# Designing a minibinder against aq_2172

Our target was the uncharacterized protein aq_2172 from Aquifex aeolicus.

Target sequence: SENYVRSLEKLKEEITVRSELKGVEIQLYGEKGLEWRIQGKTLTYADNQVVINEPVIRTQDYTITSEKLYMNKKTRKGRLEGNVEIRGPNLYLRTTNAYIDLVKNISWGYNELILRKDTNVIKGRGFKIFFKPFKVQINEVESIHTTS

Starting binder sequence: MSLEERIRRVLRERFGVERVDFEFDEETEELIVSIIYPSDDAREIAEISEAVHEVLEGRDYMVIIRPLEDGSVSIEFFFDDPERRRRR

A model of the two together, with the target as the first chain:
Amino acid sequence: SENYVRSLEKLKEEITVRSELKGVEIQLYGEKGLEWRIQGKTLTYADNQVVINEPVIRTQDYTITSEKLYMNKKTRKGRLEGNVEIRGPNLYLRTTNAYIDLVKNISWGYNELILRKDTNVIKGRGFKIFFKPFKVQINEVESIHTTS
Amino acid sequence: MSLEERIRRVLRERFGVERVDFEFDEETEELIVSIIYPSDDAREIAEISEAVHEVLEGRDYMVIIRPLEDGSVSIEFFFDDPERRRRR
């Protein structure tokens, strides 16, 4: 029975590893521990500049994806290019380009966006999202539609 | 005990990592600690990152993890070295 329990624990660990590390990963630690994980298909860096293709940027409740991320390693400020999507509890935002600051835990942009929050679909231009605590602001609202 | 010696100690004693490379990048003013870990187990890698963070006592730092073809991983830890900055 002990051998069986050890086998199950080992299998769970193997499944977890295979499901999580398929490319490169960056872990950003702050005073209290791990704050952000960034996974990507490829990563290059020189000096303070990091370029990640097909980034998946995660915190506890939120995921940010795009086609490319350009980030400064020390300031942890960056720019997301191409099909930017931000997902969280009852939240989906899509835009073409955005900026991030992973020290201040914010993202913002100036382009047109679609925001799906709860039952509302909002089209607008310009946004700012705070991740800790969560808050979303839309600069110019163009339309609001309620679904369900 | 210096920061480098403490990092070598935790990696050796808790994770069996014998080869730990240290490099100071003059352009970024960062200490870069590099290891090859023989497993790509995400929990083990997280434990390594957390253990190094404990040695750093809350200092911000960054970890870059790259899988290798043989099932091992390359792990690089990046953080400021205040002792080197103060010596300027």

Every structure and binding outcome here was computed, and none was measured.

## The binder's third strand and nearby loops

We began with E27R+R66M, which, if adopted, was predicted to roughly match our template, the starting binder. In a binder loop, R27 turned a like-charge encounter with target D47 into a salt bridge. On the third strand, M66 exchanged arginine's hydrogen bond to the backbone of target L43 for packing against target V24. Gains and losses may have cancelled, and the template stayed unchanged.

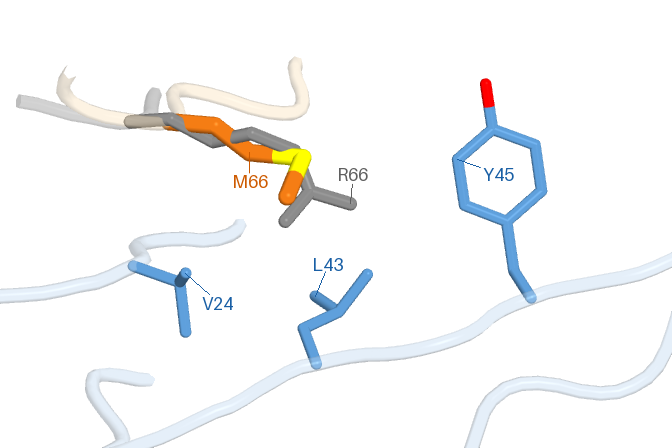
R66M is shown near target V24, L43 and Y45, with the old side chain gray, the new one orange and target residues blue. Dashes in these pictures mark polar contacts in a single prediction; the text follows the consensus of the predictions, so the two can differ.

The T28Y+D60F variant was expected to bind less avidly than the template. Both substitutions put rings into binder loops. Y28 extended threonine's contact with target D47 to N48, while F60 lay against target Y29, G30 and R76, which aspartate had only grazed. However, binder H53 lost its hydrogen bond to the backbone of target G30, so the added bulk may have shifted the fit.

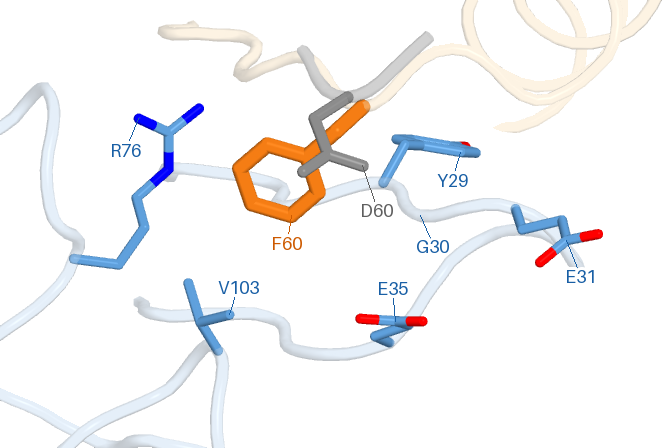
D60F appears beside target Y29, G30, E31 and R76.

The predicted affinity of G58K came out behind the template's. This loop glycine had scarcely met target G30 and E31, whereas lysine rested against E31, though without a salt bridge. Glycine allows unusual backbone angles that the loop may have needed, but the contacts themselves gave no clear explanation.

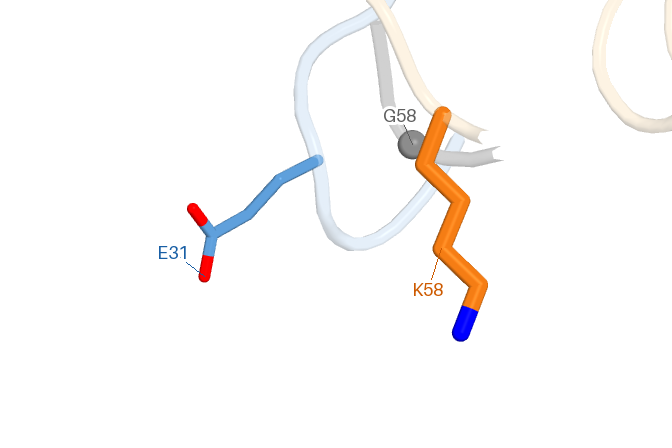
G58K is drawn with target E31.

The modelled effect of V63T on binding was detrimental. On the binder's third strand, valine had paired its backbone with target Q27 and nestled against both Q27 and Y29. Threonine kept the pairing but lost the packing. The two side chains are nearly the same size, which suggested that a hydroxyl was a poor replacement for a methyl group here.

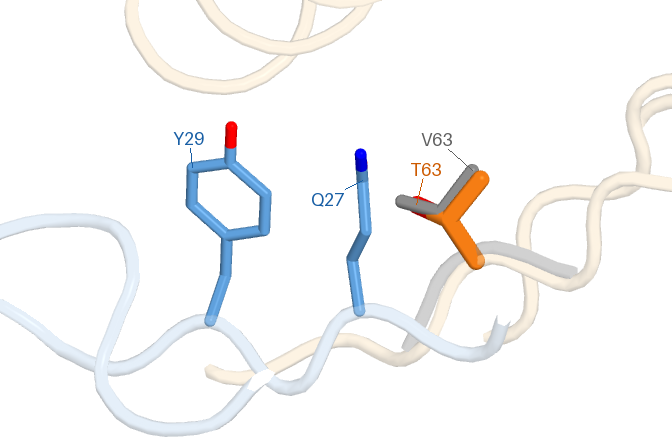
V63T is shown facing target Q27 and Y29.

For D40W+E76V, the computed verdict was weaker binding than the template's. Binder loop residue D40 had only brushed target L21, and tryptophan found a nonpolar partner in target I15. On the fourth strand, however, valine could not replace glutamate's hydrogen bond to target Y45. That loss was a plausible cost, although neither substitution was tested alone.

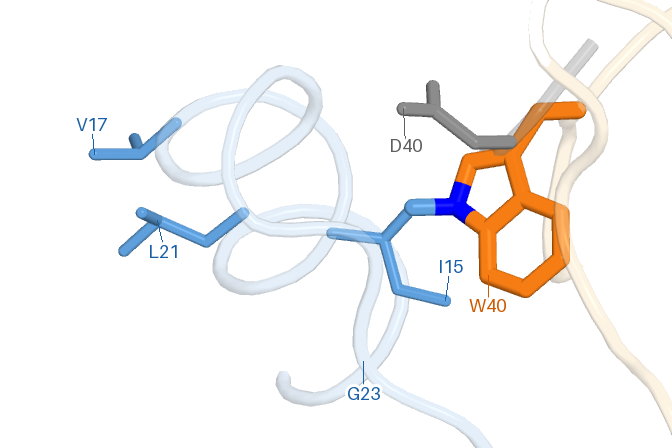
D40W appears with target I15, V17, L21 and G23.

Had V63Q gone ahead, the template was predicted to remain the better binder. Glutamine preserved the strand pairing with target Q27 and even added a hydrogen bond to it, but gave up valine's contact with target Y29. Meanwhile, binder S49 lost its own bond to Q27. Both polar replacements thus pointed toward a need for nonpolar packing on Y29.

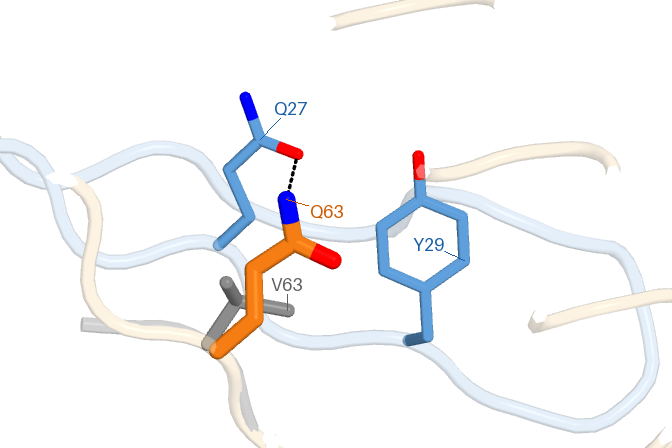
V63Q is drawn alongside target Q27 and Y29.

The M62K variant was expected to bind far less avidly than the template. From the third strand, methionine had lain against target I26, L28 and K73. Lysine still reached I26 and L28 and bonded to the backbone of K73, but binder E30 lost its salt bridge to K73. A positive charge probably sat badly against these greasy residues, especially beside a target lysine.

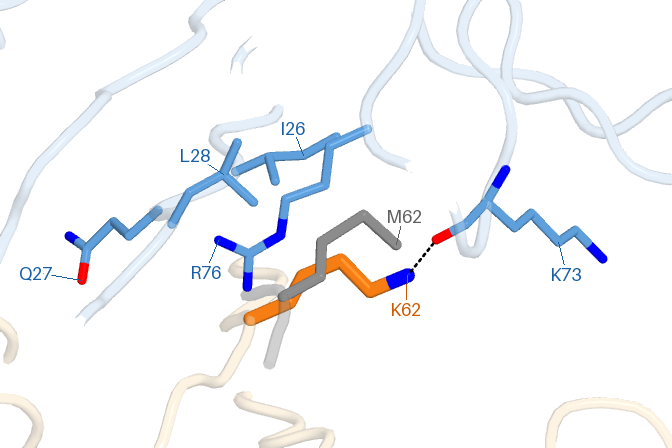
M62K is shown among target I26, L28, K73 and R76.

The computed affinity of Y61I came out ahead of the template's, and this variant became the new template. Like tyrosine, the third-strand isoleucine paired its backbone with target Y29, leaned on that residue and made a backbone hydrogen bond to target R76. The unchanged contacts did not explain the gain. Perhaps isoleucine, whose branched shape suits strands, steadied the pairing.

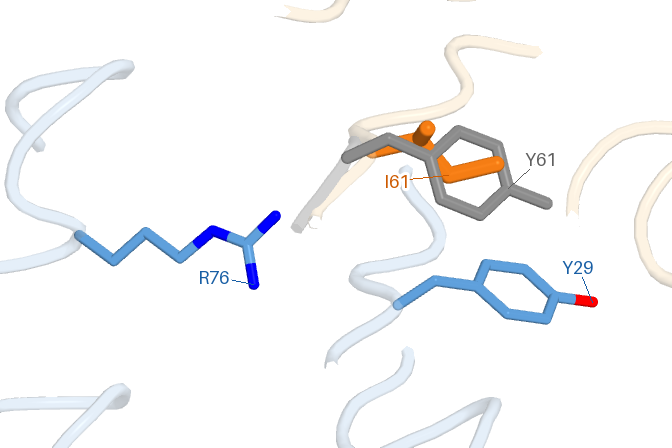
Y61I appears next to target Y29 and R76.

## The binder's second helix and the margins of the strand pairing

The predicted effect of E50L+I64H was strongly detrimental relative to this new template. On the binder's second helix, leucine kept glutamate's contact with target Y29 and also reached target Y4, L8 and L11. On the third strand, histidine retained isoleucine's packing on target Y45, adding a hydrogen bond to it and a contact with target I26. Yet binder S49 lost its bond to target Q27. Burying a polar histidine or rearranging the helix contacts may have cost more than the additions returned.

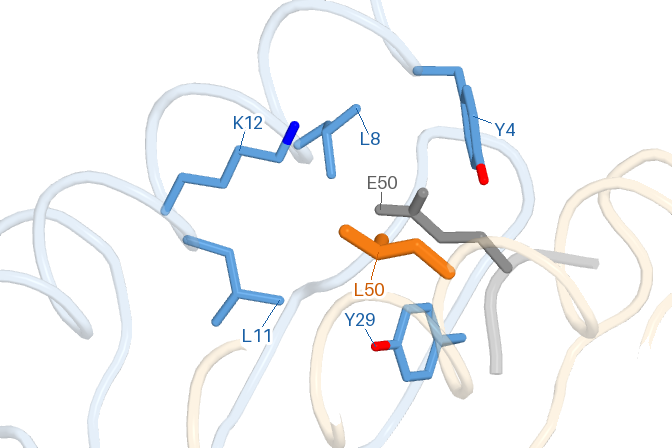
E50L is drawn with target Y4, L8, L11, K12 and Y29.

For T28D+I61R, the modelled verdict was a large loss of binding against the template. Binder loop residue 28 traded packing on target D47 and N48 for a hydrogen bond to N48, while R61 preserved isoleucine's contacts with target Y29 and R76. Binder S49 slipped off Y29, and H53 lost its bond to target G30. Each new charge lay near a like charge on the target, D47 or R76, so either might have contributed.

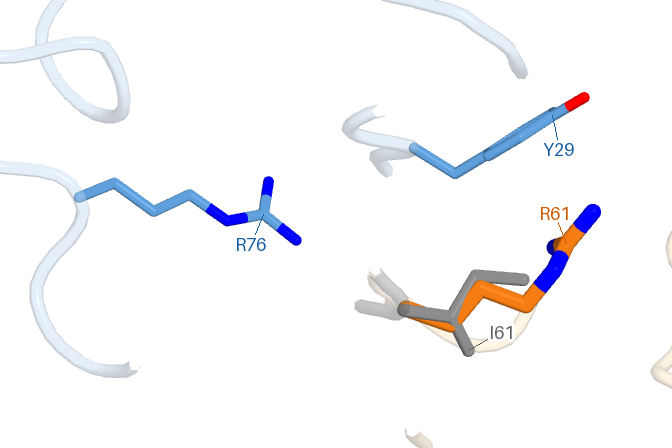
I61R is shown beside target Y29 and R76.

With D40T+R66I in place, the template was predicted to be slightly outperformed, and both substitutions were carried forward. Binder D40 had held no stable contact, whereas T40 paired its backbone with target L21, and nearby binder A42 did likewise with target S19. I66 rested on target V24, as arginine had in this template, offering a nonpolar match for valine. Either change could have helped, although similar loop pairing had appeared in earlier variants without a net gain.

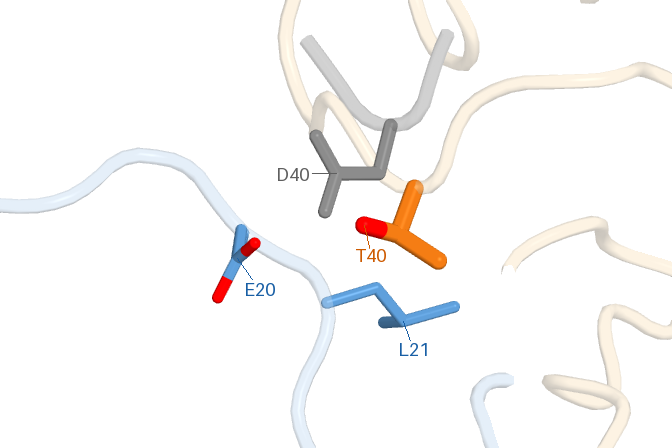
D40T appears alongside target E20 and L21.

## The binder's outlying positions and the patch around target K73

The F24Y+R84Y variant was expected to bind slightly more avidly than the template, and it took over that role. Neither position 24, on the binder's first strand, nor 84, in its tail, touched the target consistently before or after. The like-charge encounter between binder E27 and target D47 disappeared, but no direct contact accounted for the small gain.

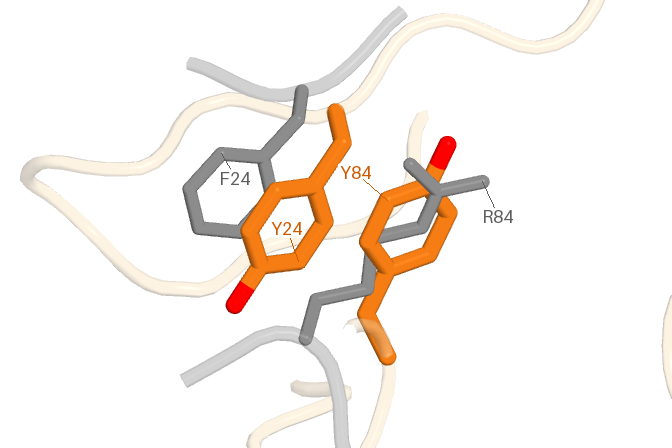
F24Y+R84Y is shown with no target residue near enough to draw.

The predicted affinity of R9K+M62L came out about even with the template, which was retained. Position 9, on the binder's first helix, made no lasting target contact as either residue. Leucine at 62 covered target I26, L28 and K73 just as methionine had. Set beside the lysine result, this suggested that nonpolar character mattered more there than exact shape.

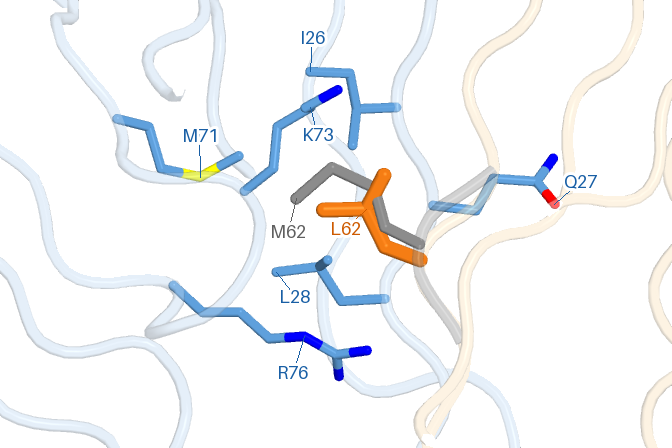
M62L is drawn among target I26, L28, M71 and K73.

The computed effect of D60E+M62L was roughly neutral, so the template again stood. Where the loop aspartate had only skimmed the target, the longer glutamate reached target L28 and formed a salt bridge with R76. Leucine kept methionine's partners and added target M71 and R76. Binder I61, however, lost its backbone bond to R76, so the interactions there may simply have been redistributed.

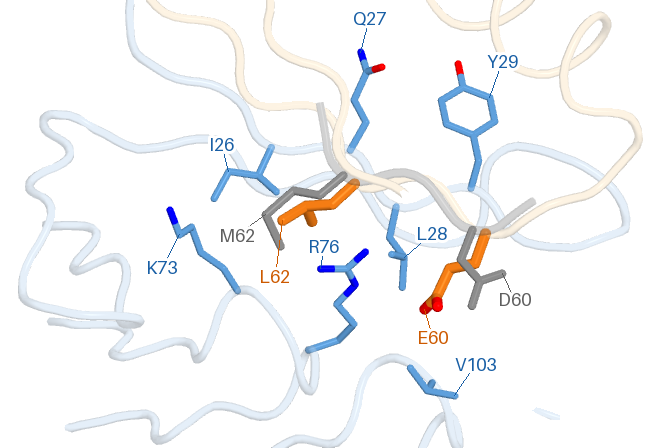
D60E+M62L appears with target I26, L28, K73 and R76.

For I45S+F78K, the predicted verdict was slightly weaker binding, and the template was kept. On the binder's second helix, the small serine gave up most of isoleucine's contact with target L21. On the fourth strand, phenylalanine had lightly touched target Y45 and K73, whereas lysine brought a like charge close to K73. Lost packing, repulsion or both could have been responsible.

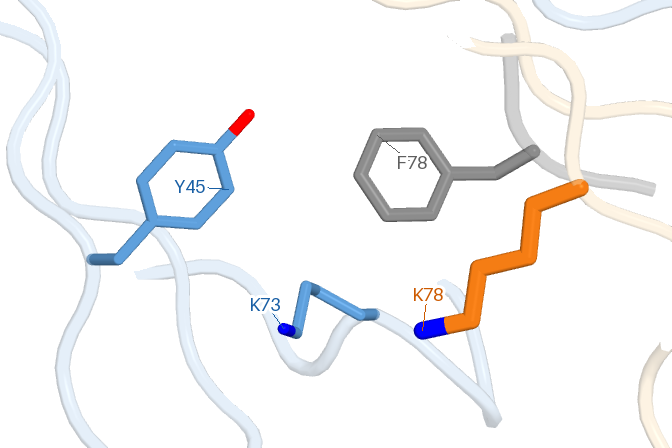
F78K is shown near target Y45 and K73.

## The interface as a whole

The best design carried F24Y+D40T+Y61I+R66I+R84Y. It was predicted to bind far better than the starting binder, and its interface was modelled with confidence.

Final binder sequence: MSLEERIRRVLRERFGVERVDFEYDEETEELIVSIIYPSTDAREIAEISEAVHEVLEGRDIMVIIIPLEDGSVSIEFFFDDPEYRRRR

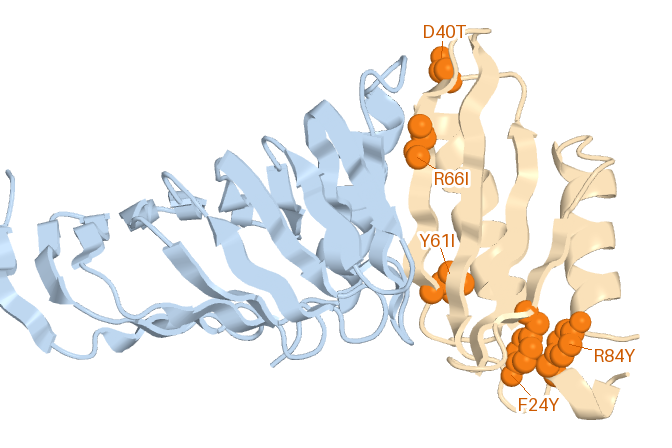
The whole final complex is shown with the target pale blue, the binder pale orange and side chains that differ from the start as orange spheres.

So what did this target want? The predictions favored a binder strand running along the target's own, with binder I61, V63 and I65 pairing their backbones with target Y29, Q27 and E25. That strand did best with nonpolar side chains: isoleucine at 61, the only gain traced to a single substitution; methionine or leucine at 62, against target I26 and L28; and valine at 63, against target Y29.

Around it, the favored design set binder I45 and the backbone of T40 against target L21, and binder I66 against target V24. It also kept polar links from binder S49, H53, E76 and D80 to target Q27, G30, Y45 and K74, respectively.

The predictions argued against a positive charge at binder position 62 and polar side chains at 63. Less certainly, because the substitutions came in pairs, they discouraged arginine at 61, histidine at 64, valine at 76 and lysine at 78. Extra contacts at the margins often brought no predicted benefit, and every variant that lost the bond from binder H53 to target G30 was modelled as a weaker binder.